Designing a minibinder against Helicobacter DsbG

The starting design was a 76-residue minibinder with three helices, set against a Helicobacter protein containing the N-terminal domain of the disulfide isomerase DsbG. All structures and binding changes here came from computation, not experiment.

Target sequence: MRIFFVTMICVCSLLGADNPKQKLQTLLDSKQIPAKVLSTQEVGHNLLAVVLEHNQNGEQIMLFSSSDGEVLFNVGELMWSEDNAFLTKFDRIQTEFTNAQKAKVDTKAIKLFDTYKDQVITFKAKKPTQKTIYIISDPMCPYCLKEFEKLSSRLESSNVAMLVVGFLGENSIKKASEIFDKKTNDESKNLALLTTIYDREYKPKDLQNQKVLEISKAVAQAGVHSVPYIIESK

Starting binder: QSIIYMLEKVFEEHKDEMPPGVRKTIEELFKKYRKTAKELKKAKKGNKMRREYLSRKLKSLEKALFFLLSPYFEQN

Here is the predicted structure of the unmutated complex.
Amino acid sequence: MRIFFVTMICVCSLLGADNPKQKLQTLLDSKQIPAKVLSTQEVGHNLLAVVLEHNQNGEQIMLFSSSDGEVLFNVGELMWSEDNAFLTKFDRIQTEFTNAQKAKVDTKAIKLFDTYKDQVITFKAKKPTQKTIYIISDPMCPYCLKEFEKLSSRLESSNVAMLVVGFLGENSIKKASEIFDKKTNDESKNLALLTTIYDREYKPKDLQNQKVLEISKAVAQAGVHSVPYIIESK
Amino acid sequence: QSIIYMLEKVFEEHKDEMPPGVRKTIEELFKKYRKTAKELKKAKKGNKMRREYLSRKLKSLEKALFFLLSPYFEQN
């Protein structure tokens, strides 16, 4: 019904500018999506790469459309072609967008380590260095545990700053809450604390530190959508 | 590991203040996400192509969900 209704409207309403950007904007407006079409780029085979920008906060997403602007869709599905030059260009455009977004995310995320410095757990490198690895981590995430197990190796060449979040569920929030409640300025005590709480057999206490949710939302808003998230400076 | 839990939490907290079109689109995206996540959970570990496909689909759905939900992360 909704897809058929939209298709019928688009087909019947081809009275306008030849600009596919304007057609796509009309489609967004008809769906009450609070975004503007920021850019369109030809990618071959009558397809456009389309960047949308959210009206409220400037958040961006890349989608795709037909060249005539009648269809807007997301490519999370399988796409096959014998045209390898097209597939390479398609992949390059998405990768360039993702890399540009990553640079913006990394900048915003590093600022959060300063904003929430009281909750950041730091470890100094064994030898003086300006290098710092920033790690956003969830205590229920198996890959975050594996990353934490690499801490000693990372400290051979870099300082480490950890910011713990509750991304994966209530147990993550509870474990992060205990970490926030018990962390100190003593690196050895913090290492022991993290080792205990990150253990998969450790049963979370029934705790809820409101700072955990606040920080988790801020980290997500910065664009960090998966853990572990690692930023290397310099 | 994904922010899907946070996306669901923010949606449930704010869904009644969303424009109806946005709310309905987010609901449809969550339904697709849950279906895809179930398929990935059932997929055999040796079927790398299917697991890769399902994982890419989940990431794409998460990005769309975050795009639509991102303004509501600033509200308490």
């Amino acid at each position: 019904m909704r897809i058929f209704f939209v298709t019928m409207i688009c087909v019947c309403s081809l009275l306008g500018a030849d600009n596919p950007k304007q057609k796509l904007q009309t489609l967004l407006d008809s769906k009450q999506i609070p975004a503007k079409v920021l850019s369109t780029q030809e990618v071959g085979h009558n397809l456009l790469a389309v960047v949308l920008e959210h009206n409220q906060n400037g958040e961006q997403i890349m989608l795709f459309s037909s060249s005539d602007g009648e269809v807007l869709f997301n490519v999370g599905e399988l796409m096959w072609s014998e045209d390898n030059a097209f597939l390479t260009k398609f992949d390059r455009i998405q990768t360039e967008f993702t890399n540009a977004q990553k640079a913006k995310v990394d900048t915003k995320a590093i600022k959060l380590f300063d904003t929430y410095k009281d909750q950041v757990i730091t470890f100094k490198a064994k030898k003086p260095t300006q290098k710092t690895i920033y790690i956003i981590s969830d205590p229920m995430c198996p890959y975050c545990l594996k990353e934490f197990e690499k801490l000693s190796s990372r400290l051979e060449s870099s300082n480490v700053a950890m910011l713990v979040v509750g991304f994966l569920g209530e147990n993550s929030i509870k474990k992060a809450s205990e970490i926030f409640d018990k962390k100190t300025n003593d690196e050895s005590k913090n290492l022991a604390l993290l080792t205990t709480i990150y253990d998969r057999e450790y049963k979370p206490k029934d705790l809820q530190n409101q700072k955990v949710l606040e920080i988790s939302k801020a980290v997500a808003q910065a664009g960090v959508h998966s853990v572990p998230y690692i930023i290397e400076s310099k | 590991q994904s922010i899907i839990y946070m996306l669901e939490k923010v949606f449930e907290e704010h869904k009644d203040e969303m424009p109806p079109g946005v709310r309905k689109t987010i609901e449809e995206l969550f339904k697709k996400y849950r279906k895809t996540a179930k398929e990935l959970k059932k997929a055999k570990k040796g079927n790398k192509m299917r697991r890769e496909y399902l994982s890419r689909k989940l990431k794409s759905l998460e990005k769309a969900l975050f795009f639509l939900l991102s303004p509501y992360f600033e509200q308490n």

The binder's opening loop made backbone hydrogen bonds with target H225 and V227, while helix 1 lay against target F167 and its neighbours. Helix 2 touched target P34. Helix 3 ran from target E77 across the strands around L52 and I61 to the helix bearing Q221. Every replacement below was in the binder.

1. We begin with Q1M + P20S + E74N. Q1, in the opening loop, lay against target C141 and L168; P20, in helix 2, grazed target Q32; E74, in helix 3, hydrogen-bonded to target Q221. With these introduced, the binder was predicted to be neither tighter nor weaker. M1 kept the old contacts, S20 bonded to target Q32, and binder N74 lost the Q221 bond, perhaps an even trade. The starting design stayed.

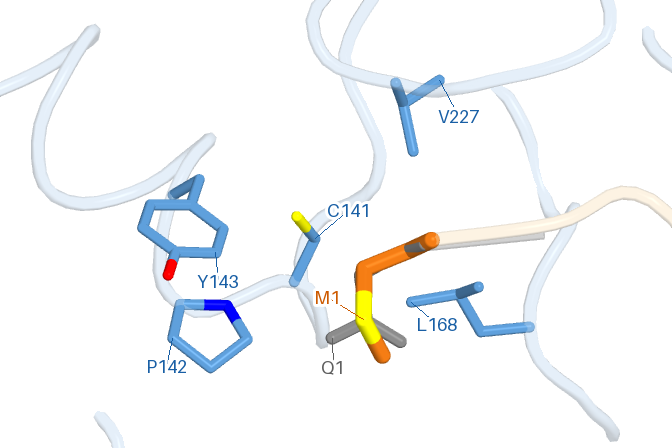
Q1M near target C141, L168 and V227, with the old side chain gray, the new one orange and target residues blue. Dashes in these pictures mark polar contacts in a single prediction; the text counts only contacts that most of the models share.

2. Next came S2Y + V22W + F73L. S2 brushed target F167, L168 and H225; V22, in helix 2, rested on target P34; F73, in helix 3, covered target K217, A220 and Q221. The model put this design roughly on par with the start, which was retained. W22 reached target H54 and made a backbone bond with K31, but L73 left target K217 and binder E13 lost its salt bridge there. Gains and losses may have cancelled.

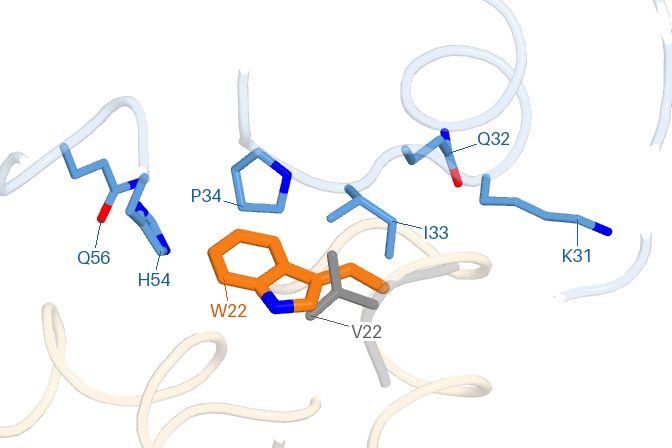
V22W beside target K31, P34 and H54.

3. N76A changed the binder's last residue, which only skimmed target K217. Per the model, it probably left recognition intact. A76 made no lasting contact, suggesting that this loose end contributed little. It was not kept.

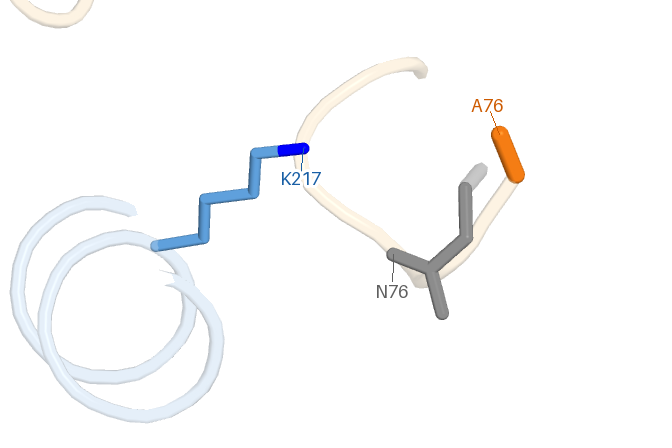
N76A with target K217.

4. In Q1I + E28R + F73V, Q1 had lain on target C141 and L168, E28 in helix 2 had no stable partner, and F73 had covered target K217, A220 and Q221. The predicted result was a weaker binder, and it was dropped. No reliable pose emerged, so contacts could not explain the loss.

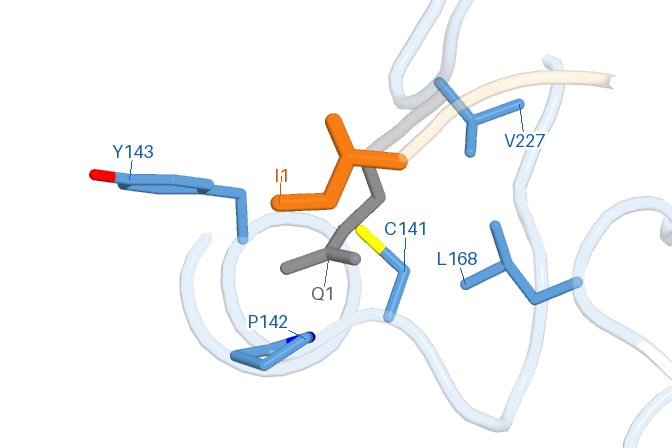
Q1I near target C141, Y143 and L168.

5. Y5W altered a helix 1 residue lying along target F167, L168, G169 and I173. In the prediction, this was likely a better binder than the start. W5 gave up target F167 but reached E170, and its larger ring plausibly covered this glycine-containing turn more fully. This became the best design so far.

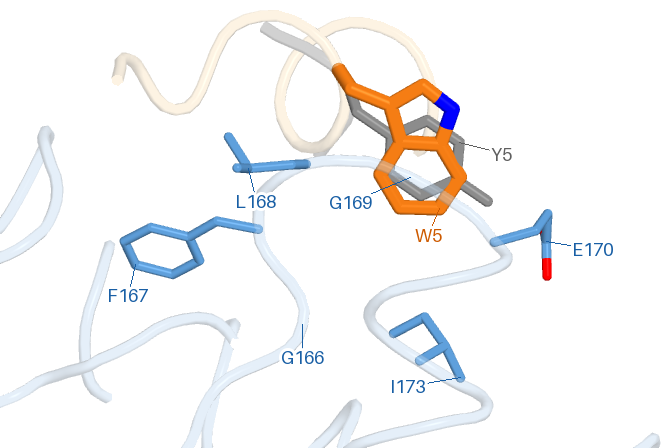
Y5W over target L168, G169, E170 and I173.

6. Then came K9I + F67E + Q75H. K9, in helix 1, touched target L213; F67, in helix 3, nestled among target A35, L52, H54, E59 and I61; Q75, in the tail, grazed target K217. Per the model, recognition was probably severely impaired, and the design was discarded. There was no dependable pose. Putting a charge into F67's largely nonpolar site, beside an acidic residue, was the natural suspect, though it was not tested alone.

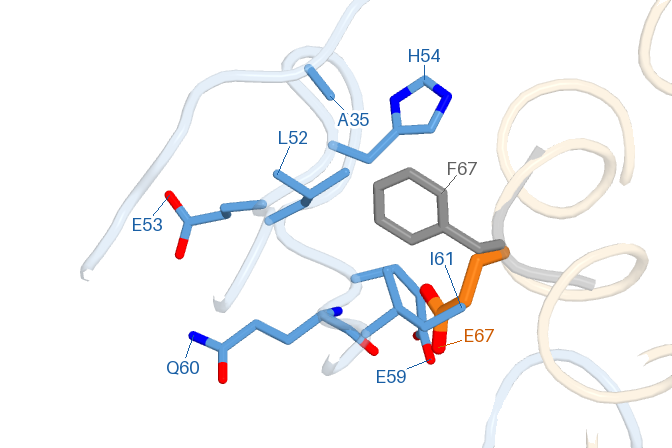
F67E, laid onto the earlier design's pose, among target A35, L52, H54, E59 and I61.

7. V22L lengthened the helix 2 side chain resting on target I33 and P34. Once it was introduced, the computed binding became tighter. L22 stayed on target P34 and gained a backbone bond with K31, while binder P19 met target Q32. Helix 2 may have seated better, although W22 had made the same contacts without a net gain in its design. L22 joined W5 in the best design so far.

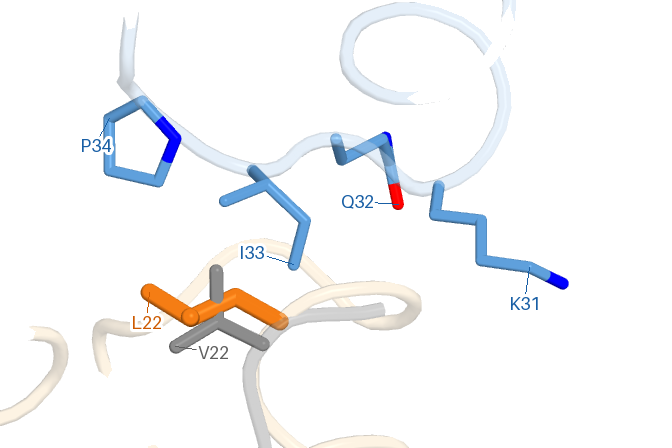
V22L beside target K31, I33 and P34.

8. Q1I + S60H + L68T involved Q1, against target C141 and L168, and two helix 3 residues: S60, now just brushing target N74 and V75, and L68, grazing target I33 and H54. This was predicted to be a far poorer binder than the best design so far, and was set aside. I1 added target Y143 and H60 bonded to target N74 and V75, while binder M6 left target S216 and K217. The contacts did not clearly account for so large a drop.

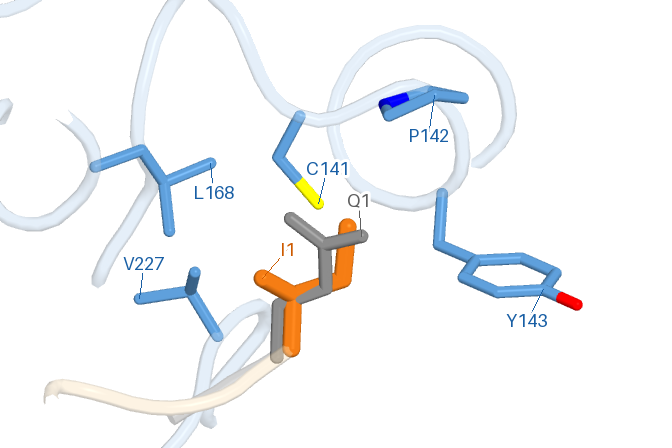
Q1I with target C141, Y143, L168 and V227.

9. K63E + A64Q + F73I all lay in helix 3. K63 and A64 hardly reached target I61, and F73 sat on target K217 and A220. Per the model, the set probably enhanced recognition. E63 stayed peripheral, Q64 leaned on target I61, and I73 added target Q221. Closer packing may have helped, but no replacement could be singled out. All three were carried forward.

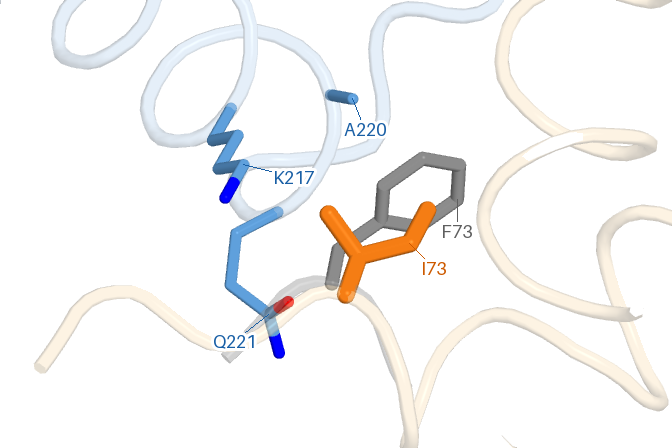
F73I against target K217, A220 and Q221.

10. E74A shortened a helix 3 residue that by now only brushed target K217 and Q221. Predicted binding became neither tighter nor weaker. Alanine brushed the same residues, so the charge seemed dispensable. The binder kept E74.

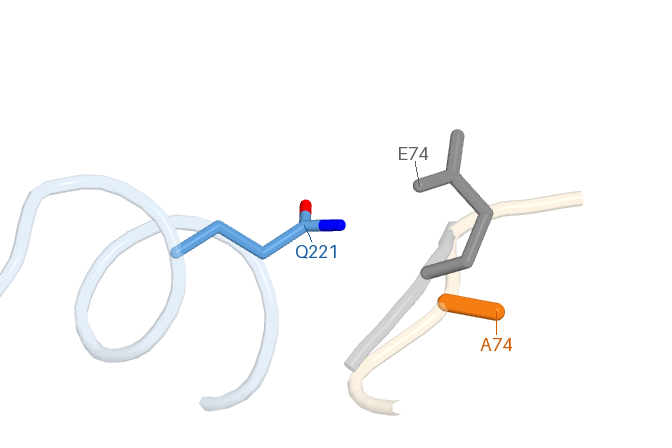
E74A near target Q221.

11. In E62G + I73R + Q75N, E62 of helix 3 had hydrogen-bonded to target H225, I73 had covered target K217, A220 and Q221, and Q75 had skimmed target A218. The model rated this a much poorer binder, and it was abandoned. G62 lost target H225, and R73 traded its packing for a salt bridge to target E59 and a bond to A220's backbone. That trade may have been costly, as may glycine's tendency to loosen a helix.

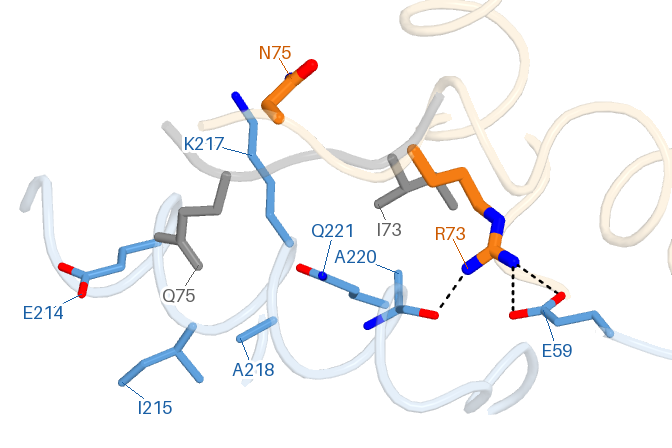
I73R and Q75N near target E59, K217, A220 and Q221.

12. N76A returned on the updated binder, where N76 had no regular target partner. Per the model, recognition probably remained intact. A76 merely grazed target E214, again suggesting a position that mattered little. N76 stayed.

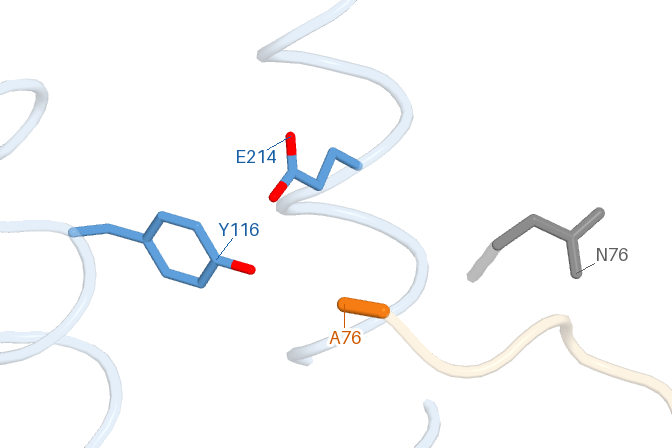
N76A near target Y116 and E214, with the old binder laid onto the new pose.

13. Next was F66D + Y72R + Q75R. In helix 3, F66 lay against target E59, G223 and H225, and Y72 grazed target Q56; Q75 skimmed target A218. With these introduced, predicted binding became far weaker, and none was kept. D66 bonded to target H225 but lost the other packing, binder E62 lost its H225 bond, and binder E74 came close to the like-charged target E59. Swapping a ring for an acid at this acidic edge plausibly contributed.

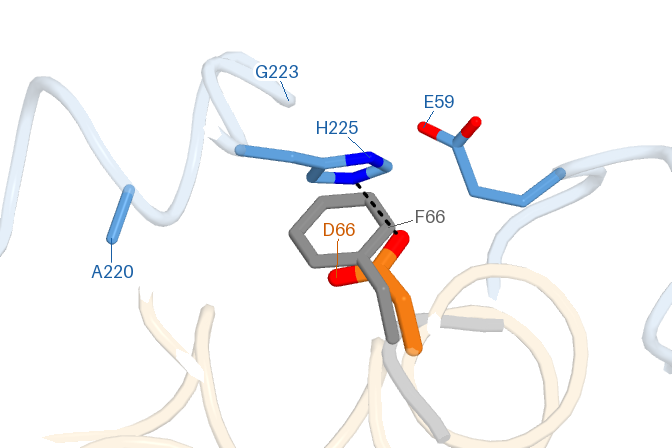
F66D among target E59, G223 and H225.

14. Q1L + Y53I + P71E changed Q1, on target C141 and L168, and two helix 3 residues: Y53, on target E77, and P71, on target H54, Q56 and N57. The prediction was a poorer binder than the best design so far, which stood. L1 preserved the old contacts, I53 scarcely reached target E77, and E71 bonded to target H54 but left N57. Binder E62 also lost target H225. A looser hold along helix 3 may have been responsible.

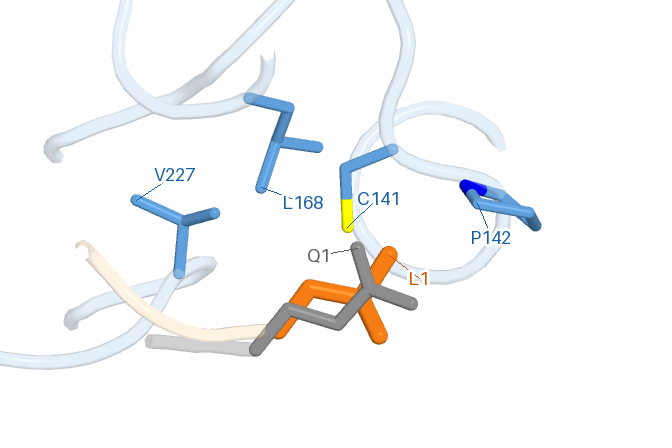
Q1L near target C141, L168 and V227.

15. In S2G + M6F + L68Y, S2 had brushed target L168, H225 and S226, M6 of helix 1 had rested on target F167 and S216, and L68 had grazed target I33 and H54. Per the model, the set probably enhanced recognition, and it was adopted. G2 remained marginal, F6 extended to target K217 and A220 and made a backbone bond with F167, and Y68 settled on target I33. The rings may have filled spare room, outweighing the loss of binder L22's bond to target K31, though neither was tested alone.

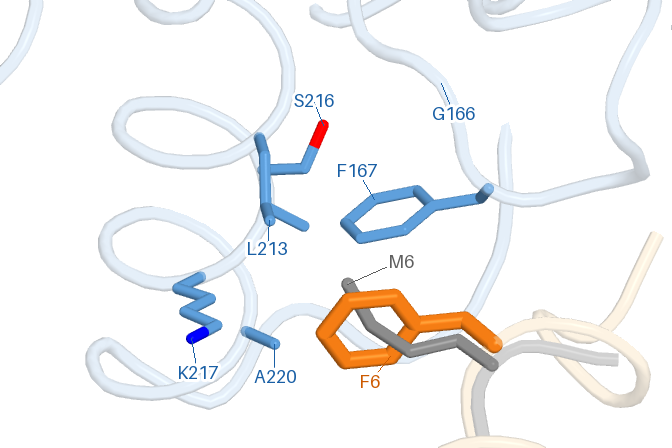
M6F among target F167, S216, K217 and A220.

That design was the best overall, with a confidently modelled interface and far better predicted binding than the start. It carried S2G + Y5W + M6F + V22L + K63E + A64Q + L68Y + F73I.

Final binder: QGIIWFLEKVFEEHKDEMPPGLRKTIEELFKKYRKTAKELKKAKKGNKMRREYLSRKLKSLEEQLFFYLSPYIEQN

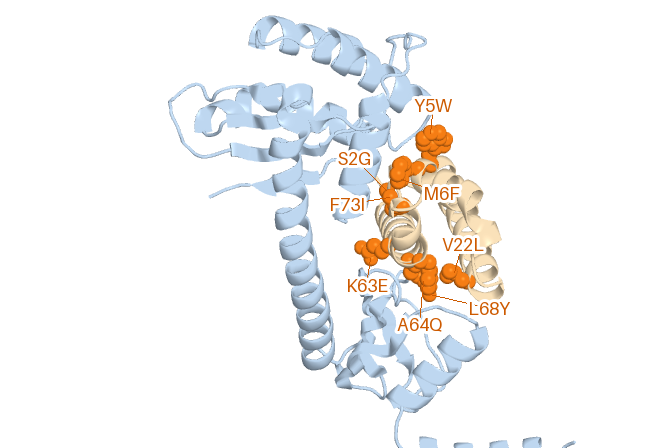
The final complex, with the target pale blue, the binder pale orange and side chains differing from the start as orange spheres.

For this target, the predictions favored broad nonpolar coverage. The clearest evidence, from single replacements, was for tryptophan at binder position 5, over target L168 to I173, and leucine at 22, on target P34. The best design also had phenylalanines at 6, on target F167; at 66, beside target H225; and at 67, among target A35, L52 and I61. Y68 on target I33 and I73 on target A220 and Q221 extended that surface. Around it lay backbone bonds from binder Q1 and I3 to target V227 and H225, and polar links from binder Y53 and K57 to target E77 and from E62 to target H225.

The predictions disfavored designs with acids at binder 66 or 67, or with glycine at 62 and arginine at 73, although each came alongside other replacements. Binder positions 74 and 76 tolerated alanine, and extra hydrogen bonds did not guarantee better predicted binding.